The surface this nanobody covers has two parts: a helical stretch with exposed hydrophobic side chains, and a neighboring strand whose backbone offers hydrogen bonds. Both belong to a bacterial ABM domain-containing protein. Every structure and binding outcome here is a computer prediction, not a measurement.

Target sequence: MSQPYLQVIAHYHAQPGAQEQVGALLARLAEHTRTEPANLYYEYFQSGSDPCHFVILEKYRDMHGLDEHRQTAHFQAIGIGQIIPLLARREVESHMVTPDS

Starting nanobody: QWQLVESGGGLVQAGGSLRLSCTASGFTFSDYAMGWYRQTAGNEREWVATITTRGTAFYADSVKGRFTISRDNAKNTVYLQMNSLKPEDTAVYYCAALPLNVDSERFRLYWGQGTPVTVSS

Swaps always refer to the binder. Each mutant is built on and compared with the working design, the best so far, and its swaps carry forward only if it comes out ahead.

The first mutant pairs p.Thr50Leu in CDR2 with p.Leu98Gln in CDR3. The threonine rests against target Gln76, the original leucine against target Ile80. Predicted binding is weaker. Binder Leu50 reaches both residues and Gln98 hydrogen-bonds to the target's Ile80 backbone, but that bond may not repay the cost of burying a polar amide.

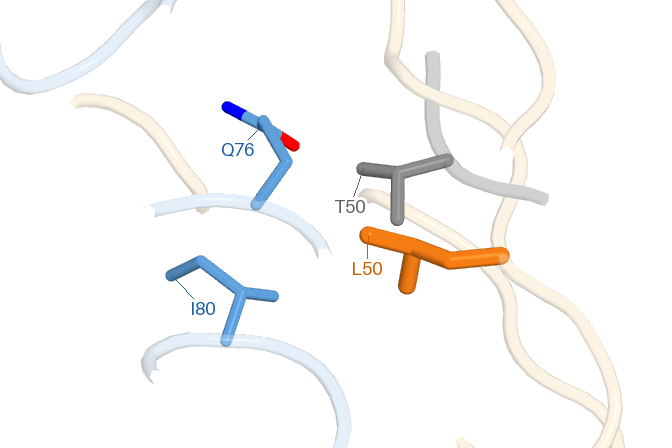
The p.Thr50Leu swap beside target Gln76 and Ile80, with the old side chain gray, the new one orange and target residues blue. Each close-up shows one of several predicted models, with close polar atoms joined by dashes; the discussion ignores those that don't recur across predictions.

Next come p.Phe58Tyr, p.Asp103Gly and p.Leu109Phe. The phenylalanine touches target Thr72, Ala73 and Gln76, the aspartate Val92, and the leucine Ile84 and Pro85. The calculation strongly disfavors this mutant. It yields no reliable binding pose, so contacts cannot tell us which swap is responsible.

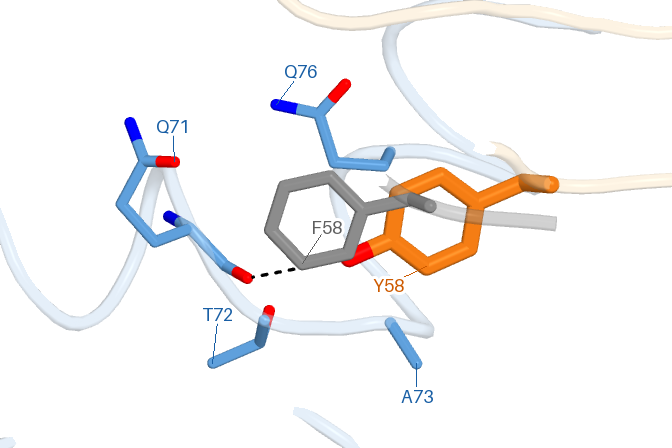
The p.Phe58Tyr swap near target Thr72, Ala73 and Gln76.

Another mutant combines p.Phe58Tyr and p.Leu109Phe with p.Thr50Trp, replacing the threonine beside target Gln76. It falls far behind in the prediction, again without a dependable pose. Binder Asp103 is intact this time, so the shared swaps or the bulky tryptophan could be at fault.

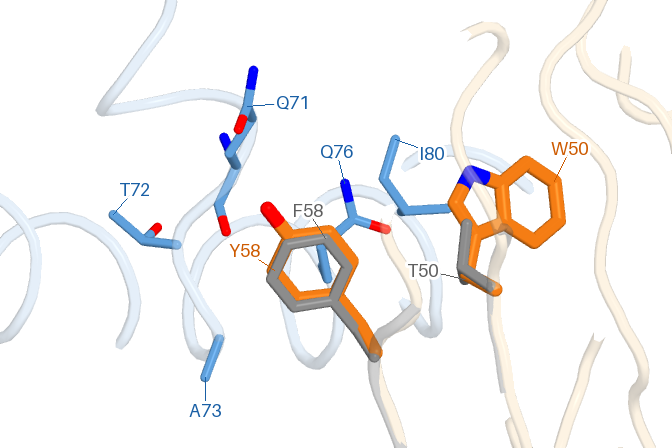
The p.Phe58Tyr and p.Thr50Trp swaps laid onto the earlier pose, near target Gln76 and Ile80.

The swaps p.Ala33Arg in CDR1 and p.Val102Leu in CDR3 change residues with no steady target contact. Predicted binding is stronger, and both enter the working design. Binder Arg33 now leans on target Ile80, while Leu102 meets target Ile80 and Ile84 and hydrogen-bonds through its backbone to Arg90. Longer side chains probably bring the hydrophobic patch within reach, though neither swap can take sole credit.

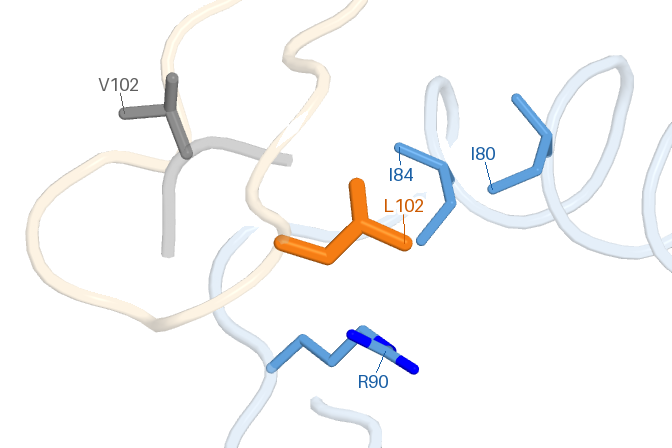
The p.Val102Leu swap by target Ile80, Ile84 and Arg90, with the old binder laid onto the new pose.

Now take p.Arg33Lys, p.Phe58Ile and p.Phe107Leu. The arginine touches target Ile80, binder Phe58 covers target Ala73 and Gln76, and binder Phe107 spans target Ile84, Leu87, Ala88 and Arg90. Predicted binding is much weaker, and the placement is uncertain. Charge and hydrophobic character are preserved, which suggests that shape matters somewhere in this set.

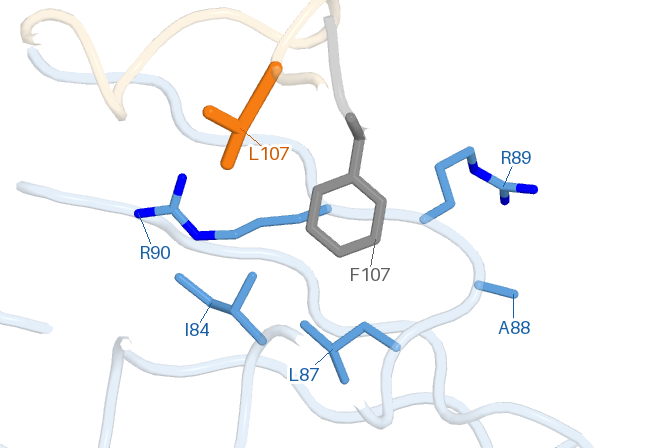
The p.Phe107Leu swap among target Ile84, Leu87 and Arg90.

With p.Thr50Ala and p.Leu102Asp, the binder replaces a threonine grazing target Gly81 and the leucine on target Ile80 and Ile84. This pair is heavily disfavored by the calculation. No trustworthy pose emerges, but a carboxylate facing two isoleucines would plausibly be costly.

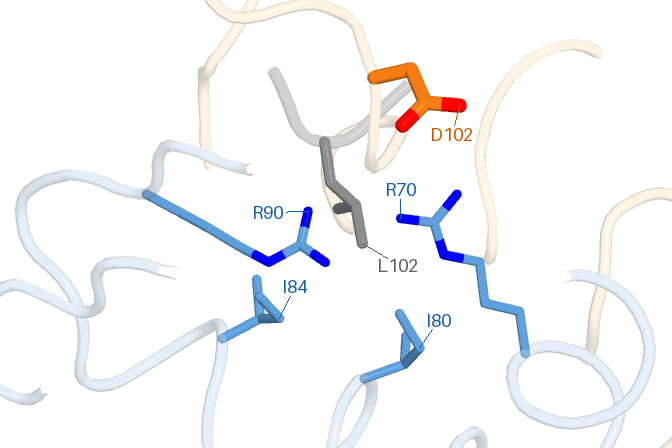
The p.Leu102Asp swap laid onto the earlier pose, near target Ile80 and Ile84.

The pair p.Thr50His and p.Ser104Gly alters two faint contacts, with target Gly81 and Arg90 respectively. The mutant comes out ahead in the prediction and becomes the working design. Binder His50 hydrogen-bonds to target Gln76 and rests against it and Ile80, while binder Gly104 bonds backbone to backbone with target Arg90. Histidine's compact, polar ring seems suited to this mixed surface, and glycine may help the loop approach the strand.

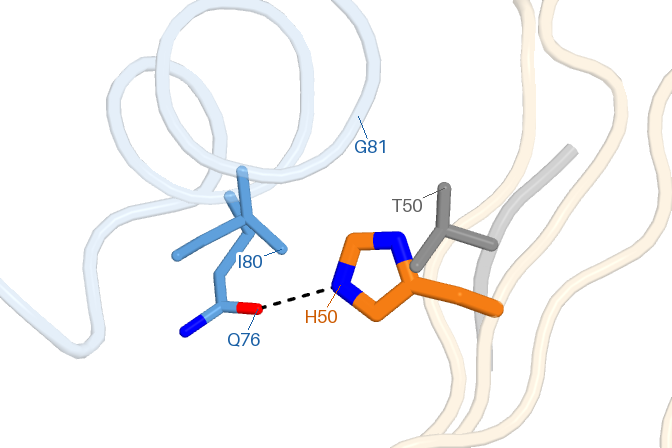
The p.Thr50His swap beside target Gln76, Ile80 and Gly81.

Two glutamines follow, p.His50Gln and p.Phe58Gln. Both original rings touch target Gln76, with the histidine also on Ile80 and the phenylalanine on Ala73. Predicted binding is sharply reduced. The pose is too uncertain to interpret, though flexible amides may be poor substitutes for flat rings against this helix.

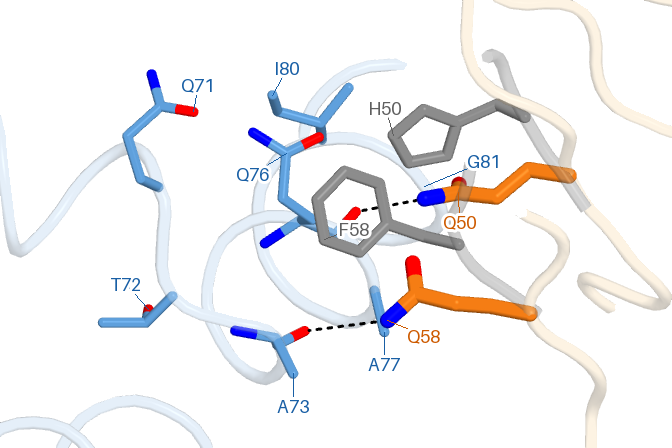
The p.His50Gln and p.Phe58Gln swaps along target Ala73, Gln76 and Ile80.

In p.Phe58Asn with p.Gly104Lys, the changes fall on the ring over target Ala73 and Gln76 and the glycine bonded to target Arg90. The calculation disfavors them. The asparagine keeps only Gln76, and the lysine merely brushes Arg90. Binder Glu105 also ends up near target Glu91, so charge repulsion may compound the lost packing and hydrogen bond.

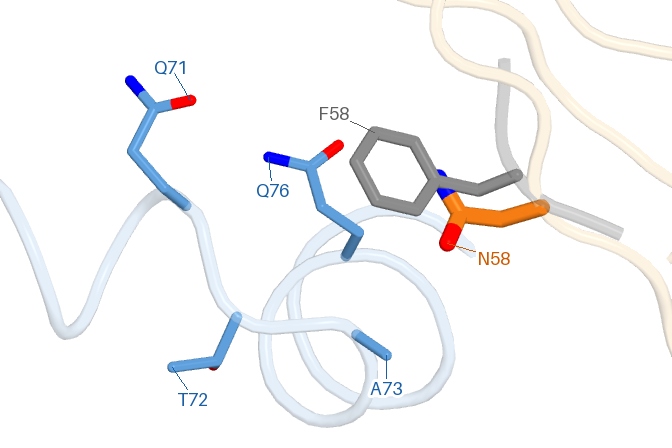
The p.Phe58Asn swap near target Ala73 and Gln76.

Within CDR3, p.Pro99Tyr, p.Glu105Ser and p.Phe107Gln replace a proline with no stable contact, a glutamate grazing target Arg90, and a ring covering target Ile84, Leu87, Arg89 and Arg90. Predicted binding is essentially unchanged, and the working design stays. The new residues touch lightly at most, and binder Arg33 and Leu102 lose packing. However, binder Leu98 and Leu100 settle onto target Ile84, perhaps compensating.

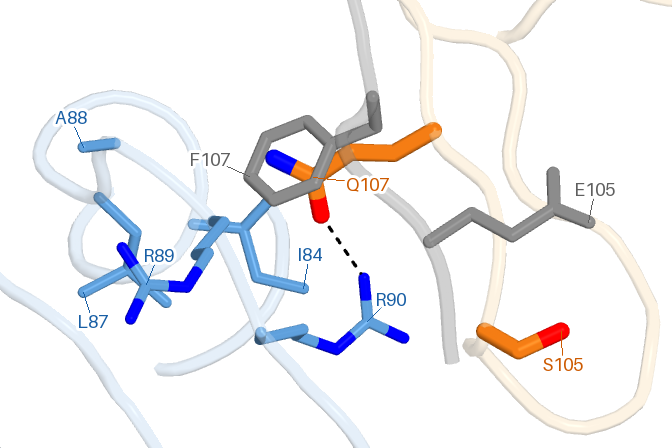
The p.Phe107Gln and p.Glu105Ser swaps near target Ile84, Leu87 and Arg90.

Both p.Arg33Glu and p.Leu98Ile sit by target Ile80, which the arginine presses against and the leucine only skims. Predicted binding is reduced. Binder Ile98 gains a firmer contact there, but Glu33 hardly reaches it and binder Leu102 lets go of target Ile84. The packing lost probably outweighs the packing gained.

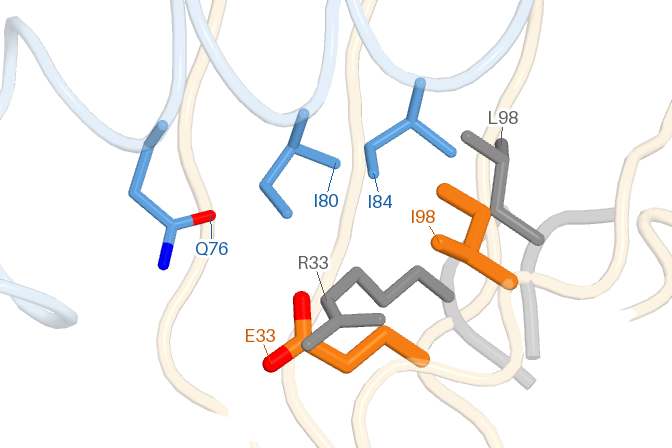
The p.Arg33Glu and p.Leu98Ile swaps around target Gln76, Ile80 and Ile84.

Along the strand, consider p.Asp103Arg, p.Gly104Ala and p.Phe107Tyr. The aspartate forms salt bridges with target Arg70 and Arg90, the glycine bonds to Arg90, and the phenylalanine covers the patch around target Leu87. The mutant lands far behind in the prediction. The tyrosine adds a hydrogen bond to the target's Ile84 backbone, but the salt bridges and the glycine's bond vanish. A positive charge near two target arginines is a likely contributor.

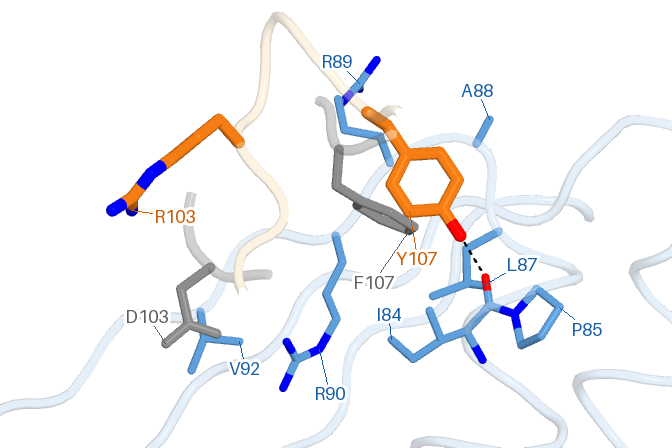
The p.Phe107Tyr and p.Asp103Arg swaps by target Ile84, Arg90 and Val92.

Back in CDR2, p.His50Trp and p.Phe58Tyr replace the histidine bonded to target Gln76 and the phenylalanine on target Ala73 and Gln76. Predicted binding is far weaker. The tryptophan touches target Ile80 but loses Gln76, and binder Leu102 leaves target Ile84. The tyrosine's new bond to the target's Gln71 backbone apparently cannot make up the difference.

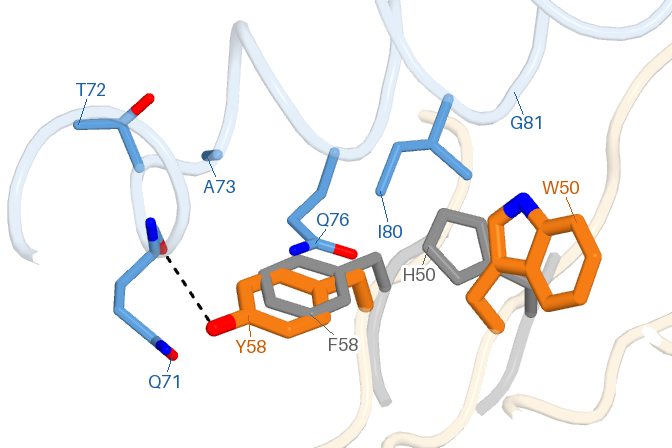
The p.Phe58Tyr and p.His50Trp swaps near target Gln71, Gln76 and Ile80.

The same two rings flanking target Gln76 change in p.His50Trp with p.Phe58His. The calculation strongly disfavors this version too. Binder Trp50 lies on target Ile80 and Gly81, and binder His58 keeps only Gln76. Both mutants lose the hydrogen bond from position 50, a plausible common cause.

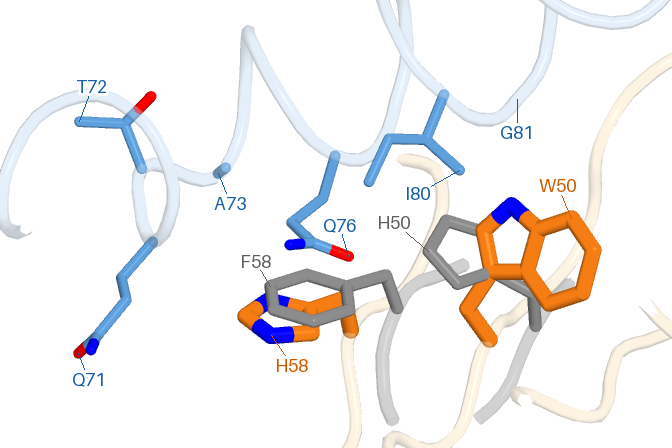
The p.His50Trp and p.Phe58His swaps near target Gln76, Ile80 and Gly81.

Next are p.Arg33Asp, p.Arg106Lys and p.Phe107Ile. Binder Arg33 touches target Ile80, Arg106 has no lasting contact, and Phe107 covers target Ile84, Leu87, Arg89 and Arg90. This mutant comes out behind in the prediction. The aspartate loses contact, the lysine skims target Arg89 and Arg90, and the isoleucine retains only Ile84 and Arg90. As with glutamate, an acid at position 33 seems a poor partner for target Ile80.

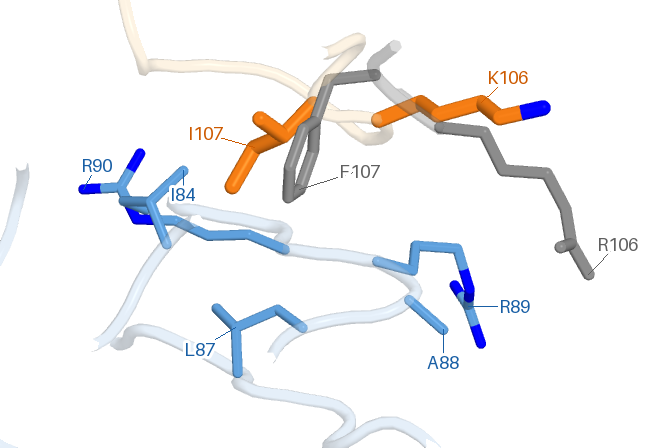
The p.Phe107Ile and p.Arg106Lys swaps by target Ile84, Arg89 and Arg90.

The swaps p.Gly104Ser, p.Glu105Ser and p.Phe107Gln surround target Arg90, which the glycine bonds to, the glutamate grazes and the phenylalanine lies against. Predicted binding is improved, and all three carry forward. Binder Gln107 makes no steady contact, but Ser105 hydrogen-bonds to Arg90's backbone and side chain, and the backbones of binder Asn101 and Ser104 bond to that arginine too. Binder Pro99 packs against it, while Leu102 shifts from target Ile84 toward Arg70. The loop appears to trade aromatic packing for hydrogen bonds. Two of these swaps gave no gain alongside p.Pro99Tyr, so context probably matters.

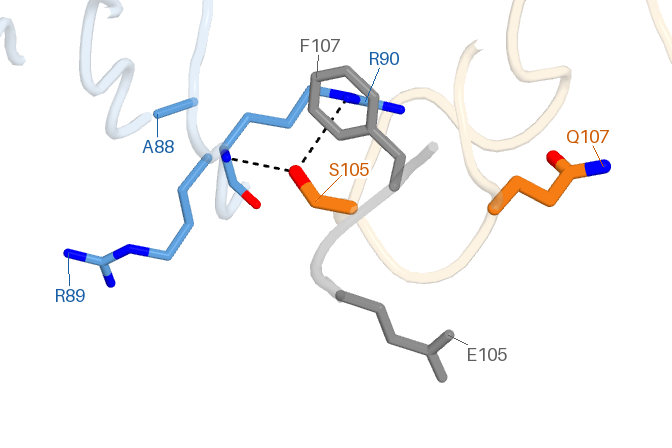
The p.Phe107Gln and p.Glu105Ser swaps by target Ala88, Arg89 and Arg90, with the old binder laid onto the new pose.

With p.Thr52Asn and p.Ser104Leu, the changes involve a threonine just reaching target Gln76 and the serine bonded to target Arg90. Predicted binding drops steeply. The asparagine loses contact, and the leucine rests on target Glu91 without the serine's bond. Binder Trp47 and Phe58 lose target Gln82 and Ala73 respectively, suggesting a disturbance that spreads across the interface.

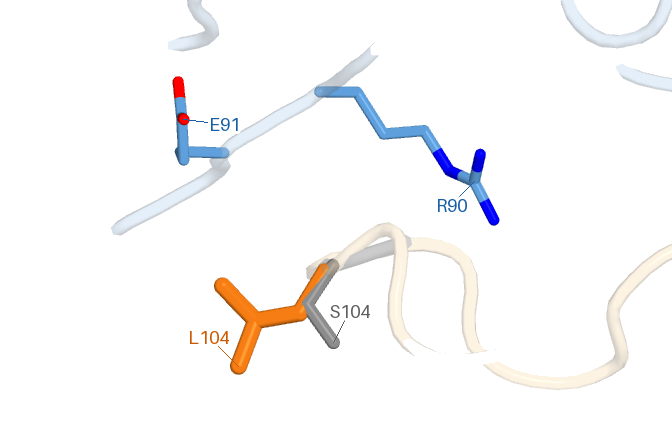
The p.Ser104Leu swap beside target Arg90 and Glu91.

The pair p.Leu102Phe and p.Asp103Tyr replaces a leucine nestled against target Arg70, Phe75 and Ile80, and an aspartate with a salt bridge to target Arg70 and a backbone bond to Val92. The calculation strongly disfavors it. The phenylalanine moves to the patch between target Ile84 and Arg90, and the tyrosine lies on target Arg89 and Glu91. The loop seems to slip along the strand, losing the salt bridge and the bonds from binder Asn101 and Ser104 despite forming others.

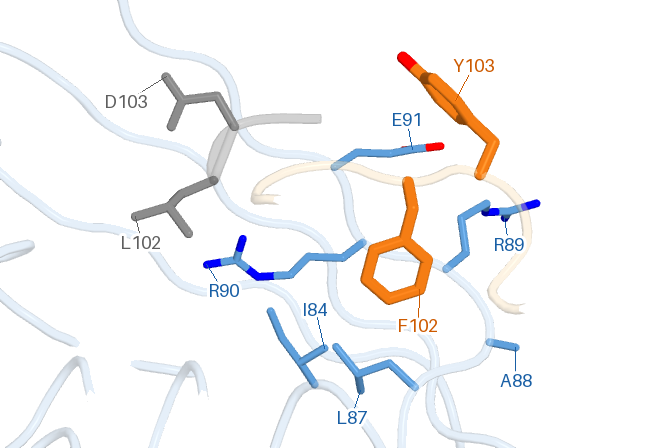
The p.Leu102Phe and p.Asp103Tyr swaps by target Ile84, Arg90 and Glu91, with the old binder laid onto the new pose.

The best design overall carries p.Ala33Arg, p.Thr50His, p.Val102Leu, p.Glu105Ser and p.Phe107Gln, with position 104 back at serine. Its predicted binding is far stronger than the starting nanobody's, and its interface is modelled with confidence.

Final sequence: QWQLVESGGGLVQAGGSLRLSCTASGFTFSDYRMGWYRQTAGNEREWVAHITTRGTAFYADSVKGRFTISRDNAKNTVYLQMNSLKPEDTAVYYCAALPLNLDSSRQRLYWGQGTPVTVSS

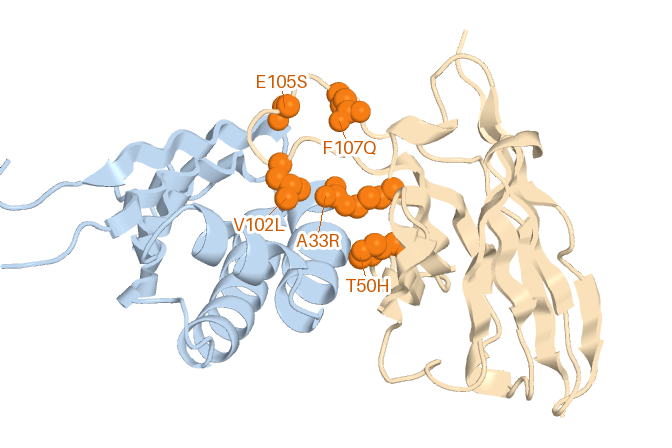
The whole final complex, with the target pale blue, the binder pale orange and side chains that differ from the start as orange spheres.

So what does this target want? On the helical surface, the predictions favor a long arginine at binder position 33 against target Ile80, a hydrogen-bonding histidine at 50 against target Gln76, and a phenylalanine at 58 over target Ala73 and Gln76. The binder's framework aromatics Tyr37 and Trp47, together with Leu109, cover the area around target Gly81 and Pro85.

In CDR3, they favor a leucine at 102 against target Phe75 and Ile80, an aspartate at 103 pairing with target Arg70 and Val92, and serines at 104 and 105 bonding to target Arg90. Glycine also serves at 104, and position 107 needs no aromatic ring when the rest of the loop supplies the contacts.

The predictions argue against acids at 33 or 102, tryptophan at 50, replacing binder Phe58 or Asp103, and long side chains at 104. These swaps all came in combinations, so each warning is an inference, but together they suggest that a new contact is worth little if it costs the fit to the helix or the strand.